How does a small protein hold on to a surface where greasy patches and exposed backbone lie among charges of both signs? It has to cover the nonpolar parts while finding partners for any polar groups it cuts off from water. Here a 63-residue minibinder faces that problem on a plasmid stabilization system protein from Pseudomonadota.

Target sequence: MPRIIITEGATQGLERCRLFLAEKSPLAAARAARAIAQQFELLETEPEIGRPWEEFPQLRELLIPFGDSGFVALYRYEPNDNALYVLAFRHQKEAGY

Starting binder: NPPPQSPEEILQIGEDILNGRNVRLYDFREVMRMIFGSGDFFAADPDDDDDITDEDWDEFVAR

Modelled complex:
């Protein structure tokens, strides 16, 4: 099972989402944490579940459902390292990656 | 609102990791604990309602 590793950029995306959710509802922040952690744990057993980018298929998008919307994690699976690197994290309504 | 990351920046971060360059990396369980605090992330049904509305998310992206 690959190690799931988070970059500083993805950590900043997670923190941005946490700050907003906790401001609106600490319970919503806790539920989002569960949804996110469950999907990251799923990557330990199914590292190729994310949708590959057409031009750069080494990159994959993981959609993390939450309420009527979701979060997007952009990751790179490296089986030679026995590792998966989450490179970016955002809400699906946010621009960019 | 931070500026969006470009696909080229994301690809470069991935290449920097593979080339052994100094990129800060964290175990996901430690990141989740650090950001969201200690908790049993696997005990509750994620379908439990505490709705953040589309209007709330529109406010989020406008910040």
């Amino acid at each position: 099972m690959p190690r799931i590793i988070i970059t500083e950029g993805a950590t900043q995306g997670l923190e941005r989402c946490r700050l907003f959710l906790a401001e609106k509802s600490p319970l919503a922040a806790a539920r989002a944490a569960r949804a996110i952690a469950q999907q990251f744990e799923l990557l330990e057993t199914e590292p190729e579940i994310g949708r590959p980018w057409e031009e750069f298929p080494q990159l994959r998008e993981l959609l993390i459902p939450f309420g009527d919307s979701g979060f997007v994690a952009l990751y790179r699976y490296e089986p030679n390292d026995n590792a998966l690197y989450v490179l970016a994290f955002r809400h699906q309504k946010e621009a960019g990656y | 609102n931070p500026p969006p990351q470009s696909p080229e920046e994301i690809l470069q971060i991935g290449e920097d990791i593979l080339n052994g360059r100094n990129v800060r990396l964290y175990d996901f369980r430690e990141v989740m604990r650090m950001i969201f605090g200690s908790g049993d992330f696997f005990a509750a049904d994620p379908d439990d309602d505490d709705d953040i509305t589309d209007e709330d998310w529109d406010e989020f992206v406008a910040r």

All structures and binding effects described here are computed predictions, not measurements. Each candidate makes one or more swaps in the current lead, the best binder so far, which at first is the starting design.

Q: I'm curious: does F41->D leave the target bound more firmly than the current lead does?

A: No, about as firmly, by prediction. The binder's loop phenylalanine rests against target A33, R34 and A37, whereas aspartate finds no lasting partner. That patch of packing appears dispensable, and the lead stays.

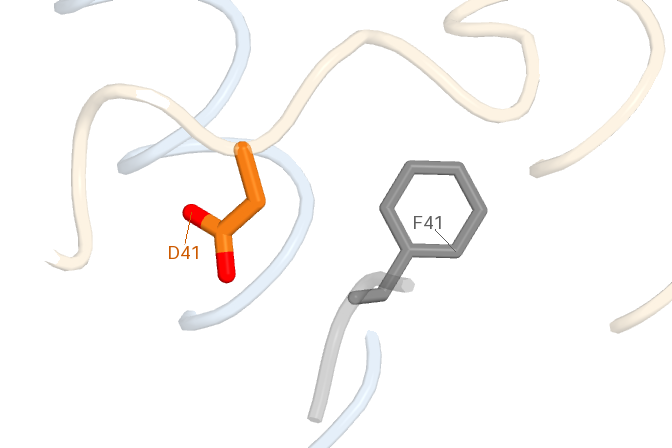
F41->D, with the old binder laid onto the new pose, the old side chain gray and the new one orange; target residues, blue in close-ups, are too distant to be drawn here. Each close-up shows one of several predicted models, with close polar atoms joined by dashes; the description keeps to bonds found in a majority of the models.

Q: Is it true that R24->Q would leave binding unaffected?

A: Yes, predicted binding is essentially unaffected. Both residues make a backbone-to-backbone hydrogen bond with target E8, which needs no particular side chain. Binder M32 loses touch with target A37 at no evident cost. The swap is not kept.

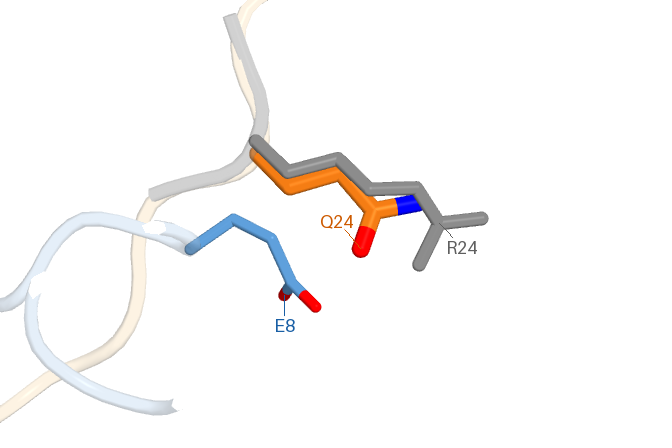
R24->Q beside target E8.

Q: Would F36->A + F41->M + A44->Y bind any differently from the current lead?

A: Essentially no differently in the model, so the lead stands. Alanine gives up the F36 ring's packing on target R18, A33 and I36 and only grazes A33. Methionine shifts to target A30, while tyrosine brings the idle position 44 onto target L27, A30 and R31. The new packing may offset the loss.

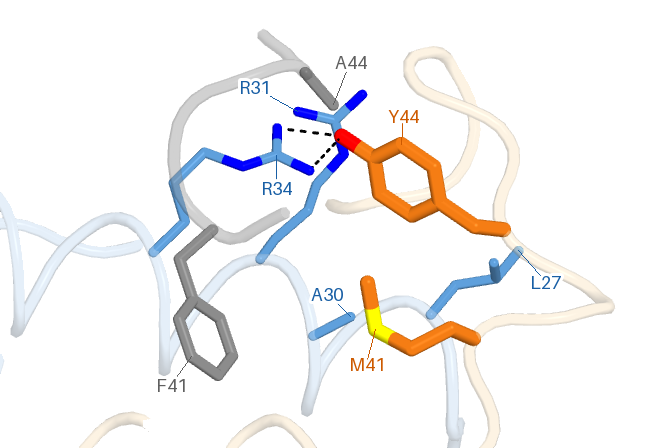
F41->M + A44->Y with target L27, A30, R31 and R34, the old binder laid onto the new pose.

Q: How does F42->I + I52->V + D54->E rate as a modification?

A: Most likely neutral for predicted binding, and it is set aside. The shorter valine keeps target L21 but lets go of K24 and A28. Glutamate trades a backbone hydrogen bond to target K93 for packing and a salt bridge with the same lysine. Position 42 has little contact either way.

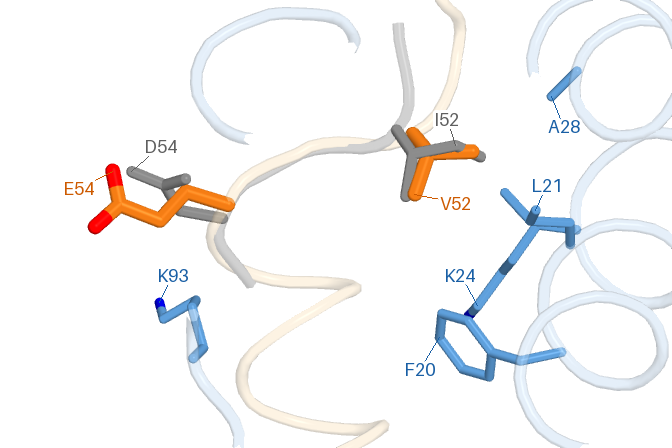
I52->V + D54->E with target F20, L21, K24, A28 and K93.

Q: Does F28->D + P46->A + D50->A hurt or help binding?

A: Neither, as computed, and the lead is unchanged. Aspartate loses the ring's contacts with target F40, E41 and E44 and puts a like charge near E44. It still touches target I4 and I6 and pairs with the I4 backbone, which may be what matters here. Binder A50 picks up target L27, and position 46 stays unengaged.

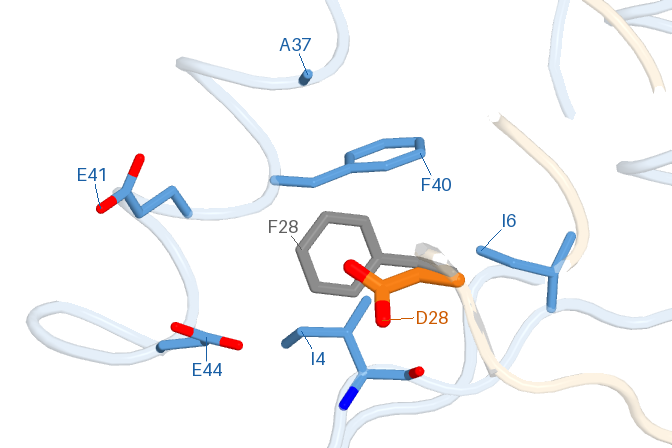
F28->D with target I4, I6, F40, E41 and E44.

Q: How should R29->S + F36->Q + D56->L be ranked against the current lead?

A: Level with it in predicted binding, so it is not adopted. Serine drops the salt bridges to target E41 and E44, and glutamine only skims the helix that F36 lies against. Leucine still covers target F20 and K24 but cannot pair with the lysine's charge. These ion pairs may be worth little because water competes for them.

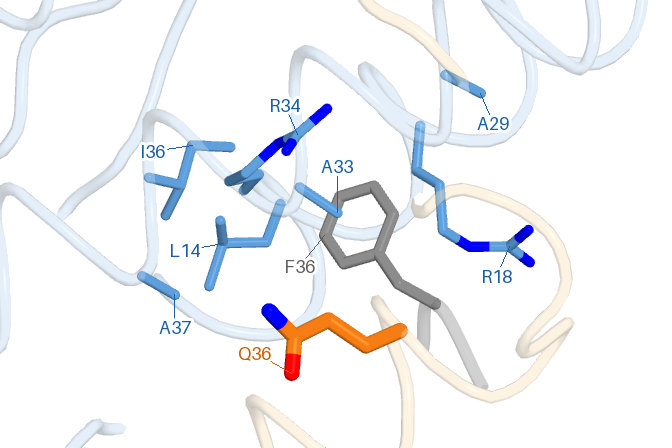
F36->Q with target R18, A33, R34, I36 and A37.

Q: Does I35->V + D48->A + D50->A hold the target more firmly than the current lead?

A: No, the modelled hold is about the same, and the lead stays. Valine loses target T11 but retains L14, E15, R18 and the backbone hydrogen bond to R18, while binder V31 takes over the contact with target T11. Alanine at 48 gives up a salt bridge to target R31, and position 50 remains peripheral.

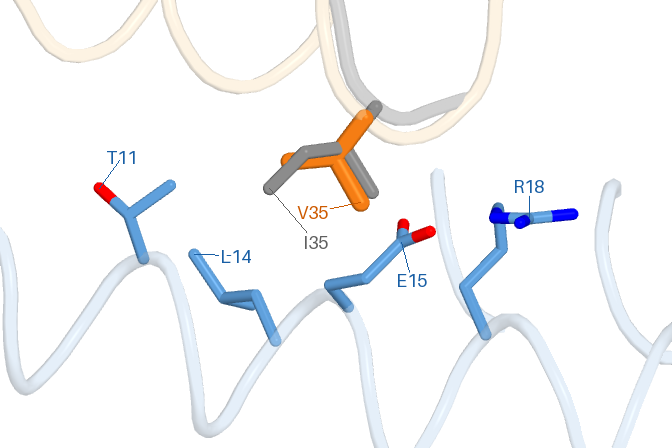
I35->V with target T11, L14, E15 and R18.

Q: Is it true that R24->Y would leave binding unaffected?

A: Yes, the prediction hardly moves, and the swap is dropped. Tyrosine keeps the backbone pairing with target E8 and adds packing on it, while binder L25 and I35 each shed a contact. Arginine, glutamine and tyrosine fare alike, suggesting that this position works through its main chain.

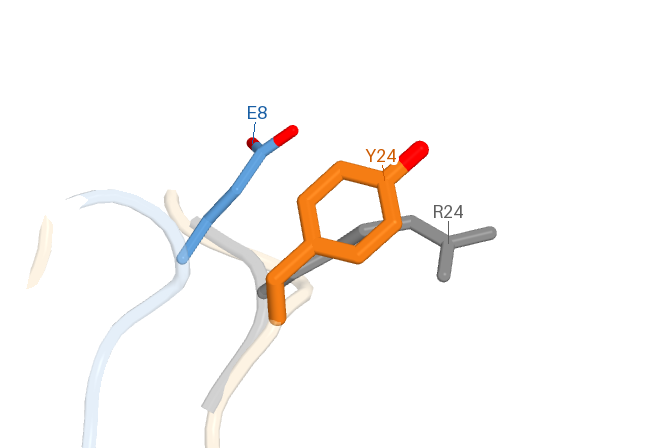
R24->Y beside target E8.

Q: Would L18->K + F28->A + I35->V bind any differently from the current lead?

A: No real difference is predicted, so the lead holds. Lysine replaces packing on target R76 and E78 with a positive charge near R76, and valine loses target T11 and E15. Even alanine at 28 preserves the backbone bond to target I4 and contact with I4 and I6. The contacts do not fully explain why the losses cost so little.

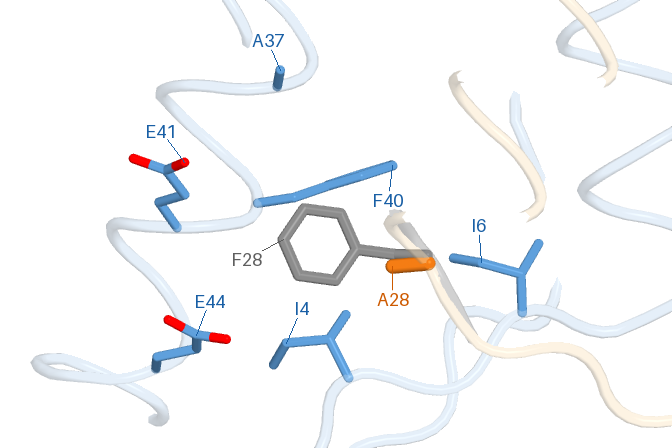
F28->A with target I4, I6, F40, E41 and E44.

Q: How does L25->I rate as a modification?

A: Most likely neutral, by computation, and leucine stays. Leucine lies across target I5, T7 and Y85, while isoleucine, branched nearer the backbone, reaches only the first two. Similar hydrophobic bulk seems sufficient in this loop.

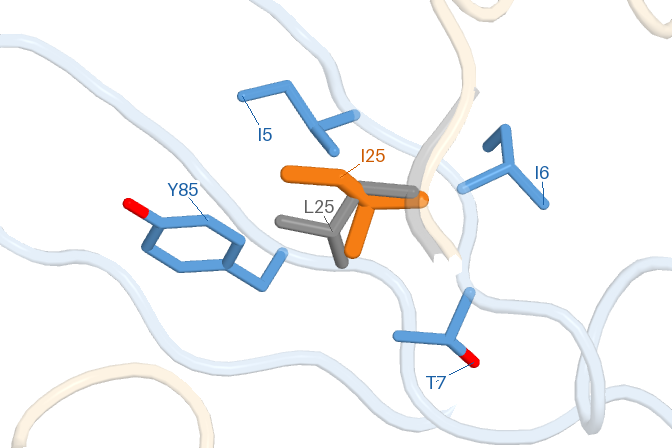
L25->I with target I5, I6, T7 and Y85.

Q: Does P4->K hurt or help binding?

A: It helps, by a large predicted margin, and this candidate becomes the current lead. Proline in the binder's N-terminal loop has no stable contact. Lysine forms a salt bridge with target E94, hydrogen-bonds to the backbone of target G96 and lies against target Y97. Its long hydrocarbon stem and charged tip plausibly fasten the loop to the target's C-terminal tail, outweighing repulsion from nearby target R16.

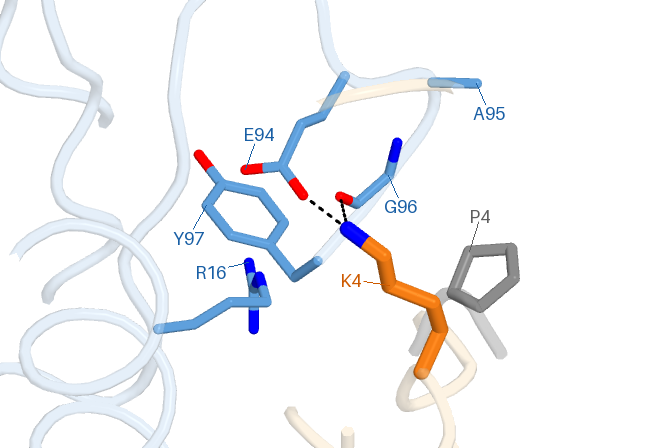
P4->K with target R16, E94, G96 and Y97.

Q: How should P7->A + F42->L + D54->E be ranked against the current lead, which now carries K4?

A: Level with it in the model, so none is kept. Alanine touches target W53, E55 and F56 just as proline does. In this lead F42 rests on target A37, Q38 and E41; leucine exchanges that for a backbone hydrogen bond to target R34. Glutamate keeps a salt bridge to target K93 but loses the backbone bond.

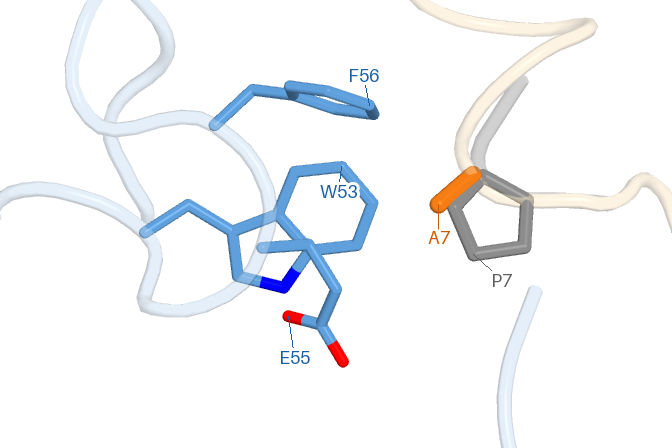
P7->A with target W53, E55 and F56.

Q: I wonder, does F28->Y leave the target bound more firmly?

A: No, it is expected to bind about as firmly, and phenylalanine stays. Tyrosine preserves the backbone pairing with target I4 and packing on I4, I6 and F40, but loses E41. The added hydroxyl brings no evident benefit.

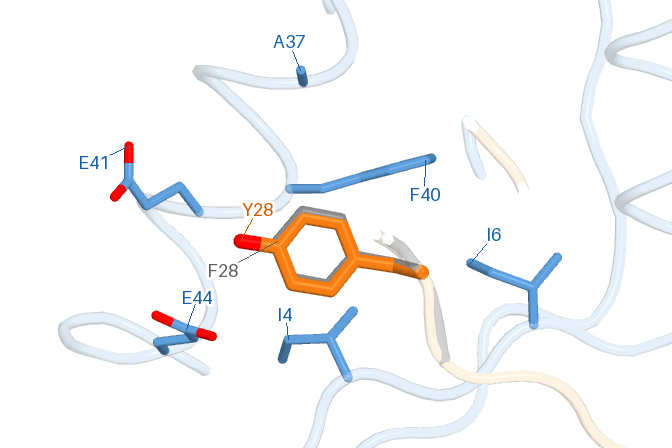
F28->Y with target I4, I6, F40, E41 and E44.

Q: Is it true that E15->F + I17->M + L18->V would leave binding unaffected?

A: No, predicted binding drops sharply, and the lead is retained. All three sit in the binder's first helix. Glutamate only brushes target R76, and phenylalanine finds no steady partner. Methionine keeps target Y85 and adds T7, while valine loses leucine's packing on target R76 and E78. Withdrawing both an acid and packing from around R76 may be the cause, but no swap is isolated, and the earlier candidate with L18->K loses that packing without penalty.

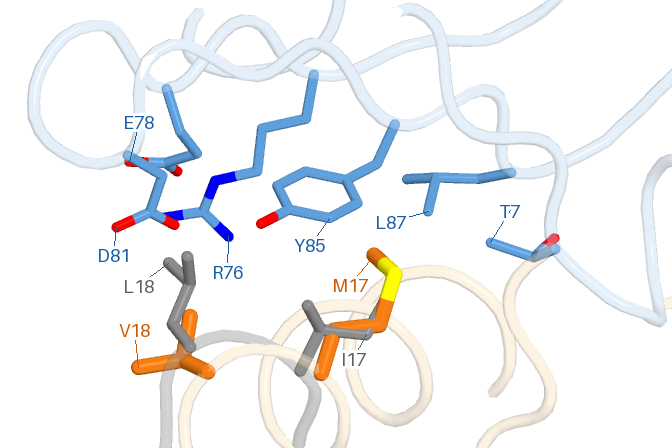
I17->M + L18->V with target T7, R76, E78 and Y85.

Q: Would G14->D + F42->N + D49->N bind any differently from the current lead?

A: Yes, it is predicted to bind more strongly and becomes the current lead. Glycine scarcely reaches target R76 and L87; aspartate packs against both and forms a salt bridge with R76. Binder N42 trades ring packing for a backbone hydrogen bond to target R34, and N49 stays marginal. Elsewhere, binder P2 settles onto target E15, R16 and L19, while binder P7 leaves target W53 and F56. The new ion pair is a plausible explanation, though the gain belongs to the three swaps together.

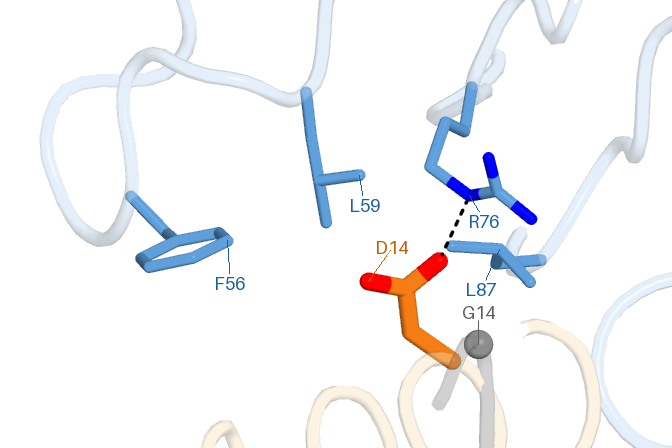
G14->D with target F56, L59, R76 and L87.

Q: How does D58->W + F60->Y + V61->E rate as a modification?

A: Most likely neutral for computed binding, and it is not kept. In the binder's third helix, tryptophan forfeits the salt bridge to target K93. Tyrosine keeps target F20 but loses R16, C17, H91 and E94, and glutamate touches target E94 but no longer K93. The thinner contacts do not explain the unchanged outcome.

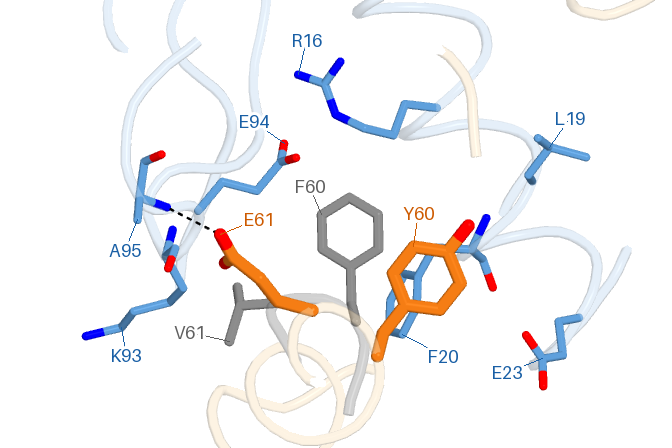
F60->Y + V61->E with target R16, F20, K93 and E94.

The best design overall carries P4->K + G14->D + F42->N + D49->N. It is predicted to bind far better than the start, with a confidently modelled interface.

Final binder: NPPKQSPEEILQIDEDILNGRNVRLYDFREVMRMIFGSGDFNAADPDDNDDITDEDWDEFVAR

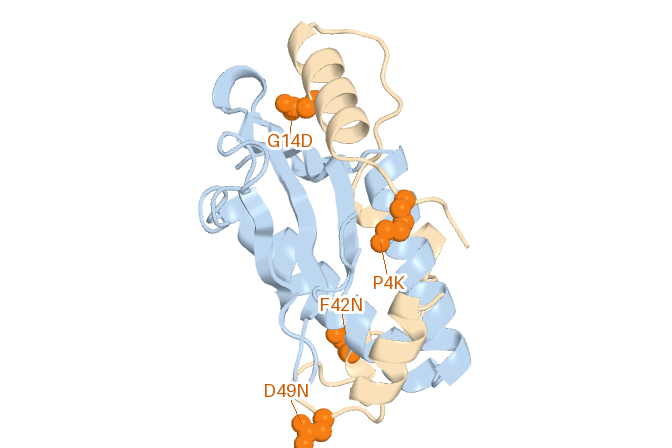
The final complex, with the target pale blue, the binder pale orange and side chains that differ from the start as orange spheres.

What does this target want? The predictions most clearly favor lysine at binder position 4, reaching target E94, G96 and Y97. They also favor aspartate at 14, facing target R76, at least alongside asparagines at 42 and 49.

Around these lies a broad nonpolar interface. Binder I10, I17, L18 and L25 cover the target's strands, binder M32, I35 and F36 meet its helices, and binder W57 and F60 gather around target F20 and H91. Binder positions 26 and 28 pair with the backbone of target I6 and I4. Positions 24 and 28 accept very different side chains, and changes at 36, 41 and the third helix bring no predicted gain in the combinations tried.

The predictions argue against combining phenylalanine at 15, methionine at 17 and valine at 18. They favor preserving that face of the first helix and giving underused positions side chains that can both pack and reach an opposite charge.